Side-chain replacements in a nanobody directed at an actinomycete tautomerase

The surface covered by the binder comprised one face of a helix, the strands beside it and neighbouring loops, with hydrophobic side chains bordered by charged ones. The target was a tautomerase family protein from Actinomycetes, and the binder was a 117-residue nanobody (VHH). All structures and binding outcomes described here were computational predictions, not measurements.

Target sequence: MPIYTCTTTAQGTLRAGAKGDLAAEITRLHAEIKHVPPAYVNVVFSELPQDSVYVGGAPGSPLLIGGWAHRGHPQ

Starting nanobody: QVQLQESGGGLVQPGGSLRLSCAASGSNIRYIIMGWYRQAPGKQRELVAAIIRETVTDYADSVKGRFTISRDNAKNTVYLQMNSLKPEDTAVYYCTAFDFDTARNYWGQGTQVTVSS

Predicted complex (target, then binder):
Amino acid sequence: MPIYTCTTTAQGTLRAGAKGDLAAEITRLHAEIKHVPPAYVNVVFSELPQDSVYVGGAPGSPLLIGGWAHRGHPQ
Amino acid sequence: QVQLQESGGGLVQPGGSLRLSCAASGSNIRYIIMGWYRQAPGKQRELVAAIIRETVTDYADSVKGRFTISRDNAKNTVYLQMNSLKPEDTAVYYCTAFDFDTARNYWGQGTQVTVSS
């Protein structure tokens, strides 16, 4: 089950509707590229304190996208 | 692997304009979320603008109305048009991309923008 976390700080608030648009595009791209049903894709938005985000070892800024895929295990 | 190369930085007077370019190689930018970050000395690296597809864009409040992000899929290139530049816009500007295939973020080397009289 793929989960994408879109992280912003309080300074980088996404505009009205932008979260929905971004979630829809992430879902479409993942489903197309990985050949999985769109219903498998989860997108979570989170706002973090400014001192909680680092990019390249330096303090980070909003709209950091991270993701991982659920791995199936044959039984 | 995605490789990113920025260009177009330089010295400009307040109120002036610059256009930054970011050429992507190693992948089709249609399948990459791309953006611009900036970092001034002693300050945090901050998101300036992001583009997901041809039409889904977002901007930092401090640049909204002055900066425009766009892409040219035929050239695998993303642009940042910067108008009405202010001294506060002085920073190194970095192009970044998130590639869905590798699930990785990639960064360019950065290009310096200096807004000074």

Residues were numbered sequentially along each chain, without an antibody numbering scheme. Each candidate was made from, and compared with, the best design so far, called the parent.

The first candidate was A50V+F98L+N105F. Binder Ala50, in CDR2, had no stable contact, while in CDR3 Phe98 lay against target Tyr4 and Asn105 hydrogen-bonded to the backbone of target Ile65. The modelled interaction got weaker. The binder could not be placed reliably, and the loss could not be assigned to any one replacement.

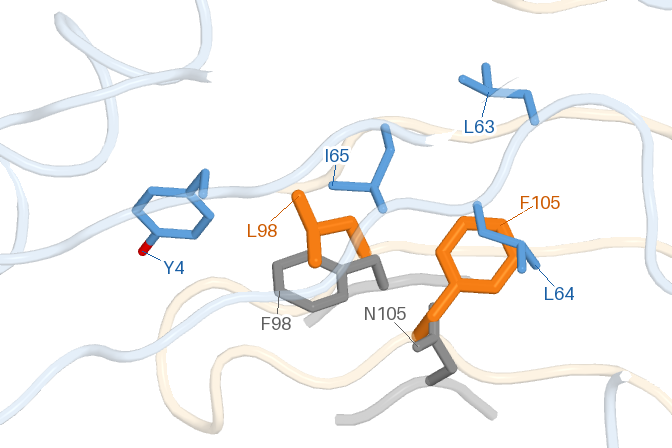
F98L and N105F near target Tyr4, Leu63, Leu64 and Ile65, with old side chains in gray, new ones in orange and target residues in blue. The close-ups each come from a single predicted structure, whose polar contacts are dashed; the text goes by what most predictions agree on, which may be fewer bonds.

A50G removed the methyl group from the same non-contacting alanine. The modelled interaction was essentially unchanged. Gly50 also made no lasting contact, although the binder shifted, bringing its Thr55 against target Asp21. The methyl group appeared dispensable.

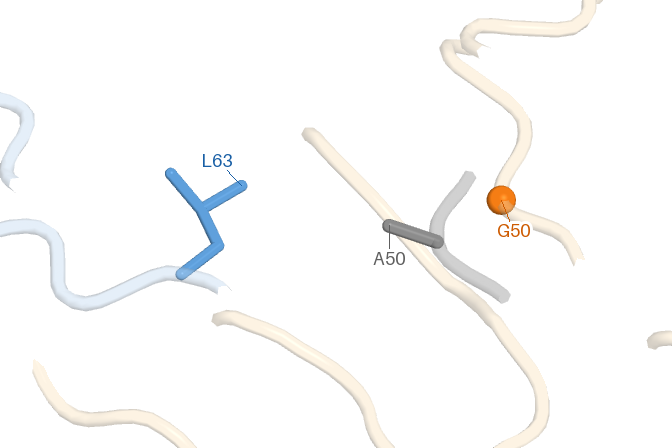
A50G beside target Leu63.

N105D put a carboxylate in place of the amide that bonded to the target Ile65 backbone. Predicted binding held level. In a shifted pose, Asp105 only grazed target Leu63 to Ile65, while binder Ile32 reached target Ile26 and Leu29. Contacts gained elsewhere may have offset the lost hydrogen bond.

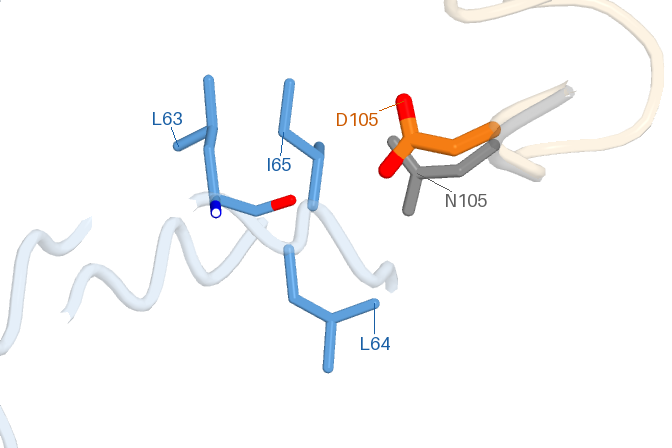
N105D with target Leu63, Leu64 and Ile65, the parent overlaid on the new pose.

N105V exchanged that hydrogen-bonding asparagine for a branched hydrophobic residue. This weakened the modelled interaction and left no dependable pose. Since aspartate had been tolerated without the bond, valine's shape or lack of polarity was the likelier cause.

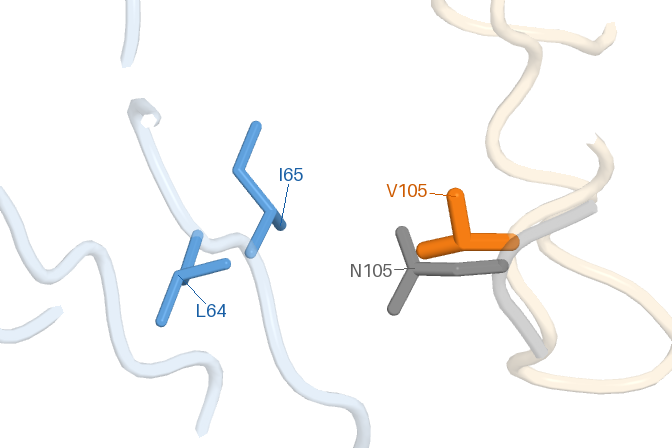
N105V near target Leu64 and Ile65.

I33V shortened a CDR1 side chain that rested on target Ile65. The modelled interaction stayed much the same. Valine still reached Ile65, suggesting that the extra carbon contributed little.

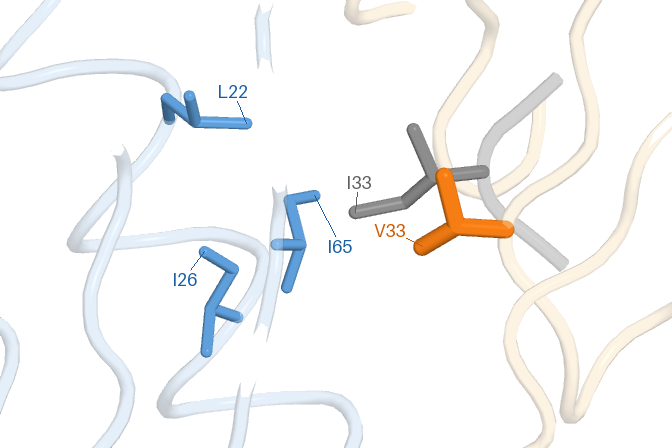
I33V among target Leu22, Ile26 and Ile65.

Y31D replaced a CDR1 tyrosine that hydrogen-bonded to target Glu32 and lay against both Glu32 and Ile33. The modelled interaction became weaker, and the binder's position was uncertain. Aspartate probably gave up the ring's packing while placing a negative charge near the glutamate.

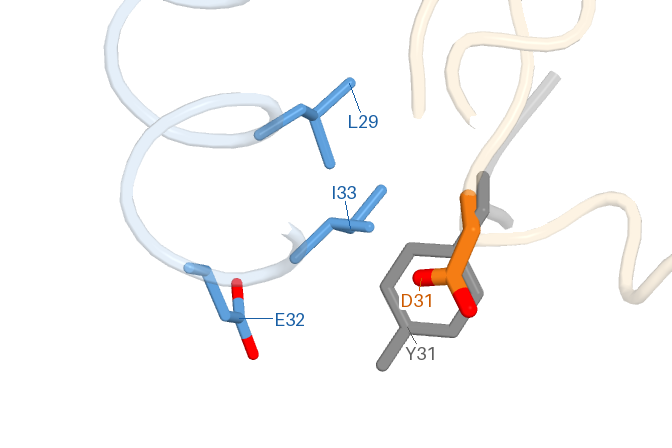
Y31D near target Leu29, Glu32 and Ile33.

I32V+F100I+A103V altered CDR1 and CDR3 together. Binder Ile32 had no persistent contact, Phe100 sat among target Tyr4, Ile26, Leu29, His30 and Ile33, and Ala103 just brushed target Gly67. The modelled interaction got stronger, and this candidate became the parent. In a shifted pose, Val32 met target Glu25 and Ile26, Ile100 kept all the phenylalanine's partners except Ile33, and Val103 covered Gly66 and Gly67. Glycines leave a strand exposed to close packing, and the aliphatic set may have fitted better between helix and strand, but individual contributions were not separated.

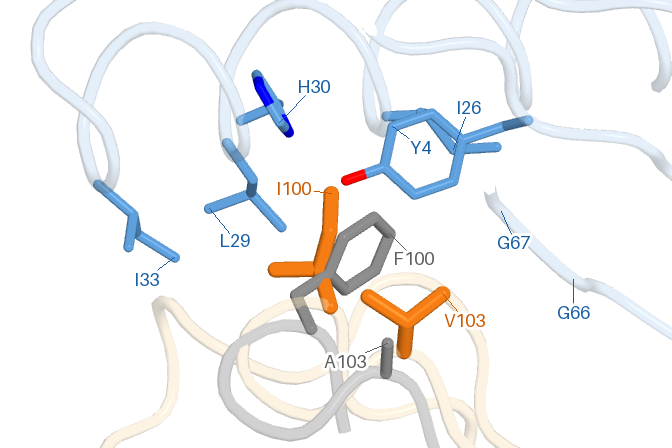
F100I and A103V with target Tyr4, Ile26, Leu29, His30, Ile33, Gly66 and Gly67.

V32T+R53F+I100V changed the valine on target Glu25 and Ile26, the isoleucine in the patch around target Tyr4, and CDR2 Arg53, which formed a salt bridge with target Glu25 close to the like-charged Arg28. The modelled interaction was far weaker, with no credible pose. Added polarity, a lost salt bridge and reduced hydrophobic bulk could each have contributed.

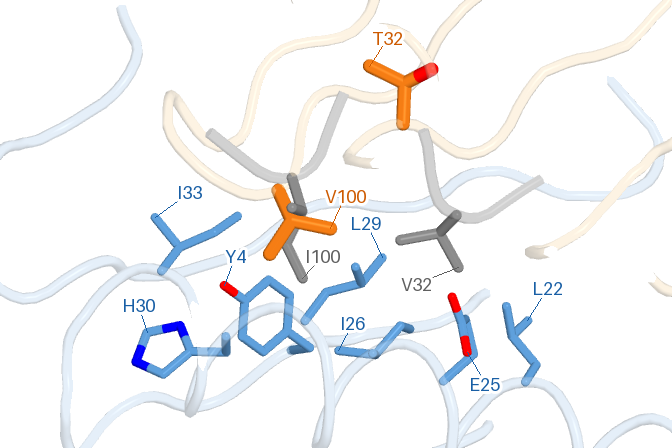
I100V and V32T with target Tyr4, Leu22, Glu25, Ile26, Leu29, His30 and Ile33.

T55I replaced a CDR2 threonine in marginal contact with target Asp21. A weaker modelled interaction followed, without a well-defined complex. So slight a contact did not explain the loss, though a larger nonpolar group may have suited this charged edge poorly.

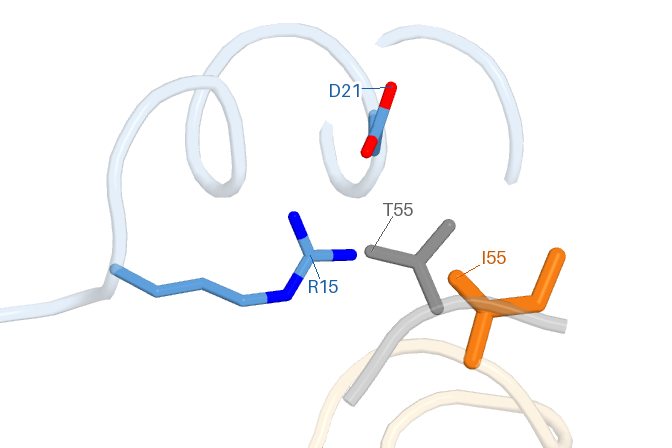
T55I near target Arg15 and Asp21.

I52L moved the branch point of a CDR2 side chain lying along target Asp21, Leu22 and Glu25. The modelled interaction weakened, and no reliable placement emerged. Because the two residues are isomers, the fit against the helix probably depended on shape.

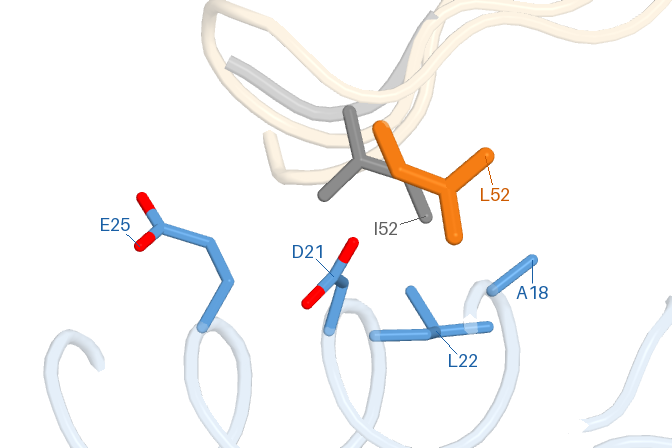
I52L with target Ala18, Asp21, Leu22 and Glu25, the candidate overlaid on the parent's pose.

F98D substituted an acid for the ring that, in this parent, touched target Tyr4 and Ile65. Predicted binding got weaker and the pose became uncertain. A small charged group was presumably a poor partner for these largely nonpolar side chains.

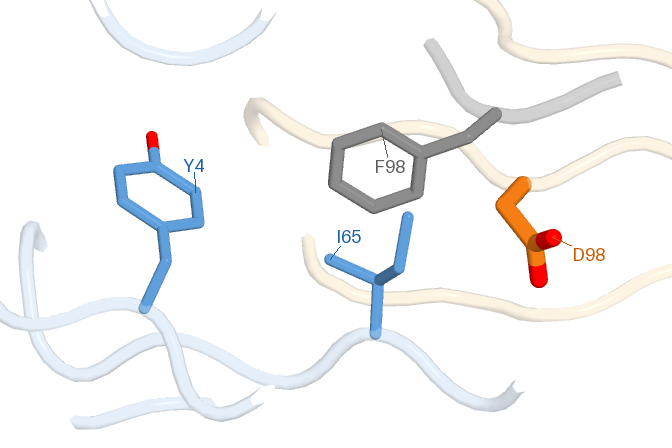
F98D near target Tyr4 and Ile65.

F98Y instead added a hydroxyl to the ring on Tyr4 and Ile65. It made little difference to the modelled interaction. Tyr98 retained target Ile65 but not Tyr4, and binder Val103 left target Gly66. Keeping an aromatic ring against Ile65 seemed sufficient.

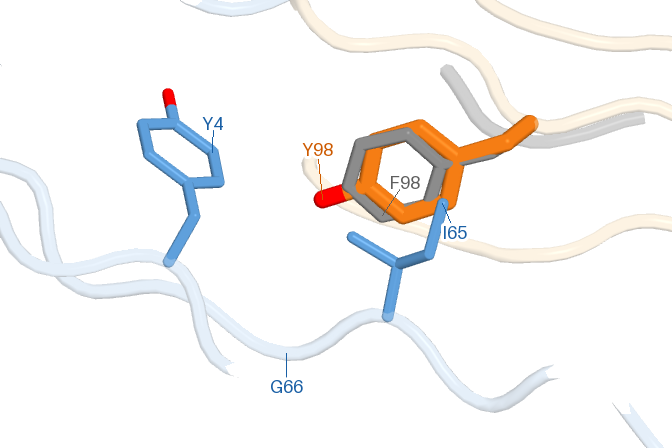
F98Y with target Tyr4, Ile65 and Gly66.

D58L replaced a CDR2 aspartate that scarcely reached target Thr13 in this parent. The modelled interaction was comparable. Leu58 settled against target Leu14, and binder Tyr37 moved its backbone hydrogen bond from target Leu63 to Leu64. Gains and losses apparently balanced.

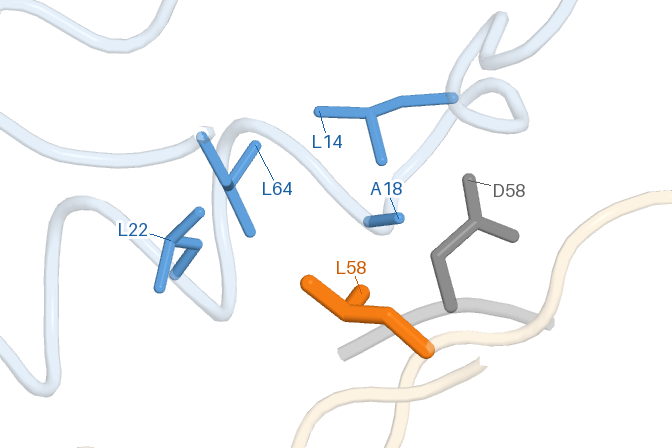
D58L with target Leu14, Ala18, Leu22 and Leu64, the parent overlaid on the new pose.

T57D changed the adjacent threonine, which rested on target Ala18. The modelled interaction neither strengthened nor weakened appreciably. The Asp57 backbone hydrogen-bonded to target Arg15, and binder Asp58 formed a salt bridge with that arginine. These gains may have been cancelled by the loss of the helix contacts of binder Val32 and the salt bridge of binder Arg53.

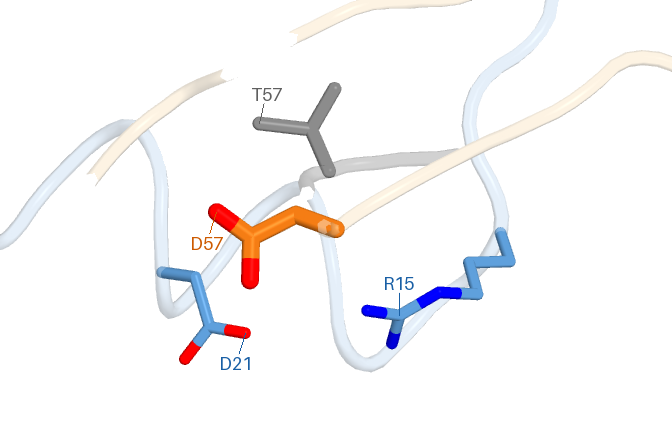
T57D with target Arg15 and Asp21, the parent overlaid on the new pose.

V32A+I100F+V103A trimmed the valine on target Glu25 and Ile26 and restored the starting residues at two CDR3 positions, where Ile100 occupied the patch around target Tyr4 and Val103 covered target Gly66 and Gly67. The modelled interaction got weaker, and the binder found no settled position. This was consistent with the parent's aliphatic set fitting better, but again isolated none of its members.

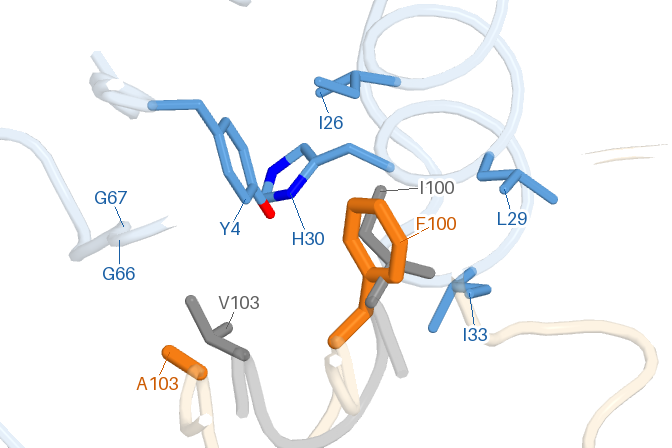
I100F and V103A with target Tyr4, Ile26, Leu29, His30, Ile33, Gly66 and Gly67.

V56T introduced a hydroxyl into a CDR2 residue that only skimmed target Arg15. The modelled interaction strengthened, and the replacement was carried forward. Thr56 lay against target Ala18 and Asp21 and hydrogen-bonded to Asp21. Elsewhere, binder Val32 reached target Leu22, and framework Leu47 formed a backbone hydrogen bond with target Gln11. Threonine probably helped by offering the carboxylate a donor without adding bulk.

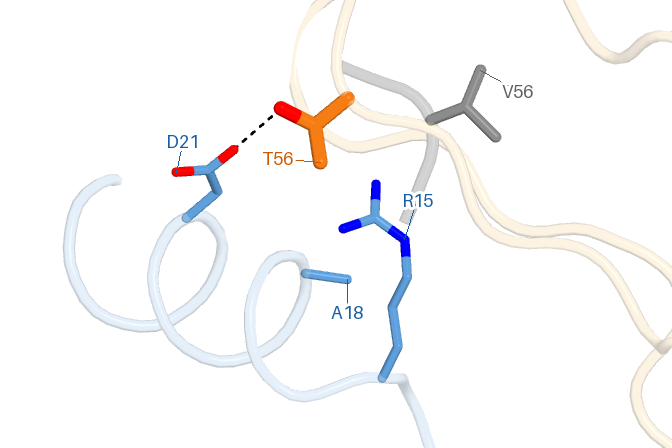
V56T with target Arg15, Ala18 and Asp21, the parent overlaid on the new pose.

D58N neutralised an aspartate that now touched target Leu14, Arg15 and Ala18, forming both a salt bridge with Arg15 and a hydrogen bond to its backbone. The modelled interaction got stronger, making this candidate the parent. Asn58 gave up the salt bridge but bonded to the backbones of both Thr13 and Arg15, while staying against Leu14 and Ala18. An amide can donate as well as accept hydrogen bonds, which likely suited the exposed loop backbone.

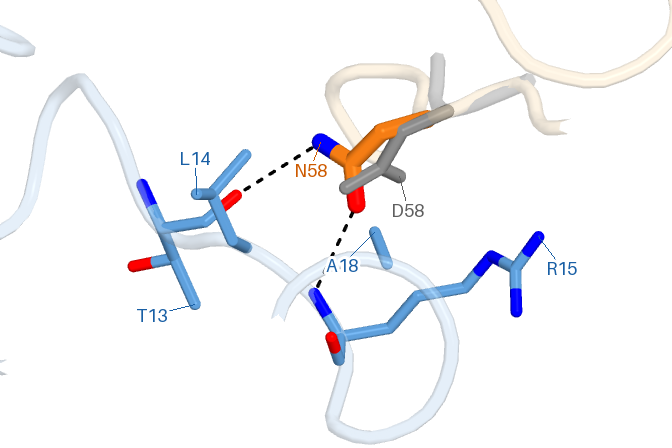
D58N with target Thr13, Leu14, Arg15 and Ala18.

I100L reshaped the side chain set against target Tyr4, Ile26, Leu29 and His30. No clear change appeared in the modelled interaction. Leucine kept the same partners, so this patch seemed less sensitive to branching than the site of binder Ile52.

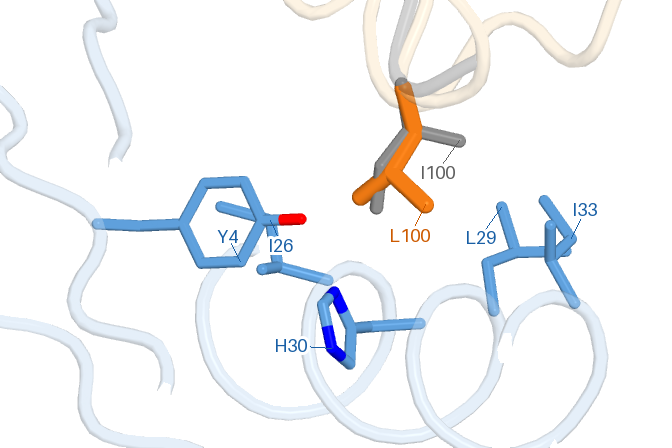
I100L with target Tyr4, Ile26, Leu29, His30 and Ile33.

N58Y put an aromatic ring in place of the amide bonded to the backbones of target Thr13 and Arg15. The modelled interaction became much weaker. Tyr58 still touched Leu14 and Ala18, but both hydrogen bonds disappeared and the binder shifted, pulling its Val32 off target Glu25 and Ile26. Leucine had been tolerated here in an earlier parent, so the ring's bulk probably compounded the loss of the bonds.

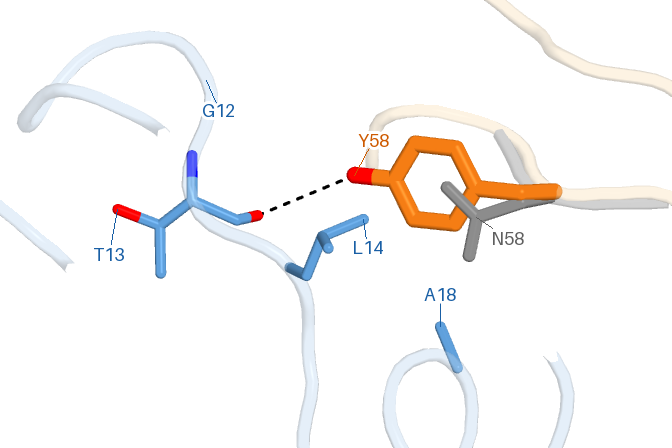
N58Y with target Gly12, Thr13, Leu14 and Ala18, the parent overlaid on the new pose.

The best design overall carried I32V+V56T+D58N+F100I+A103V. Its modelled interaction was far stronger than that of the starting nanobody, although confidence in the predicted interface was only moderate.

Final nanobody: QVQLQESGGGLVQPGGSLRLSCAASGSNIRYVIMGWYRQAPGKQRELVAAIIRETTTNYADSVKGRFTISRDNAKNTVYLQMNSLKPEDTAVYYCTAFDIDTVRNYWGQGTQVTVSS

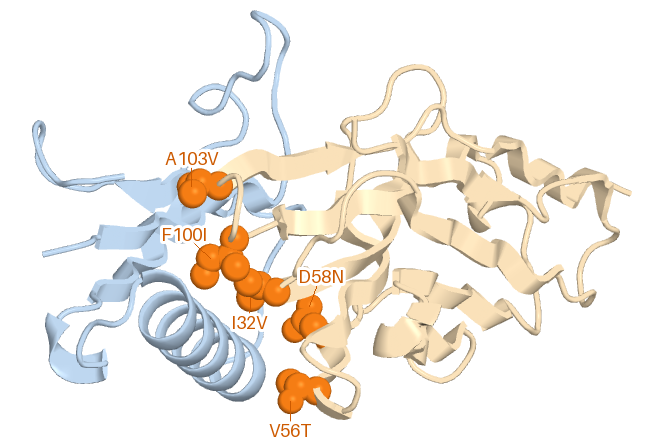
The final complex, with the target in pale blue, the binder in pale orange and side chains that differ from the start as orange spheres.

Taken together, the predictions favoured a closely fitted hydrophobic centre. On the binder, this meant isoleucine or leucine at 100 against target Tyr4, Ile26, Leu29 and His30, isoleucine at 52 along the helix, and an aromatic ring at 98 against target Ile65. Valines at 32 and 103 met the helix and the glycine-containing strand, though their benefit was seen only jointly with Ile100.

At the rim, the predictions favoured small, neutral hydrogen-bonding side chains: binder Thr56 for target Asp21, and binder Asn58 for the backbone of target Thr13 and Arg15. Binder Asn105 and framework Tyr37 and Leu47 supplied further bonds to the target backbone. The predictions disfavoured aspartate at binder positions 31 and 98, leucine at 52, isoleucine at 55, valine at 105 and, most sharply among single replacements, tyrosine at 58.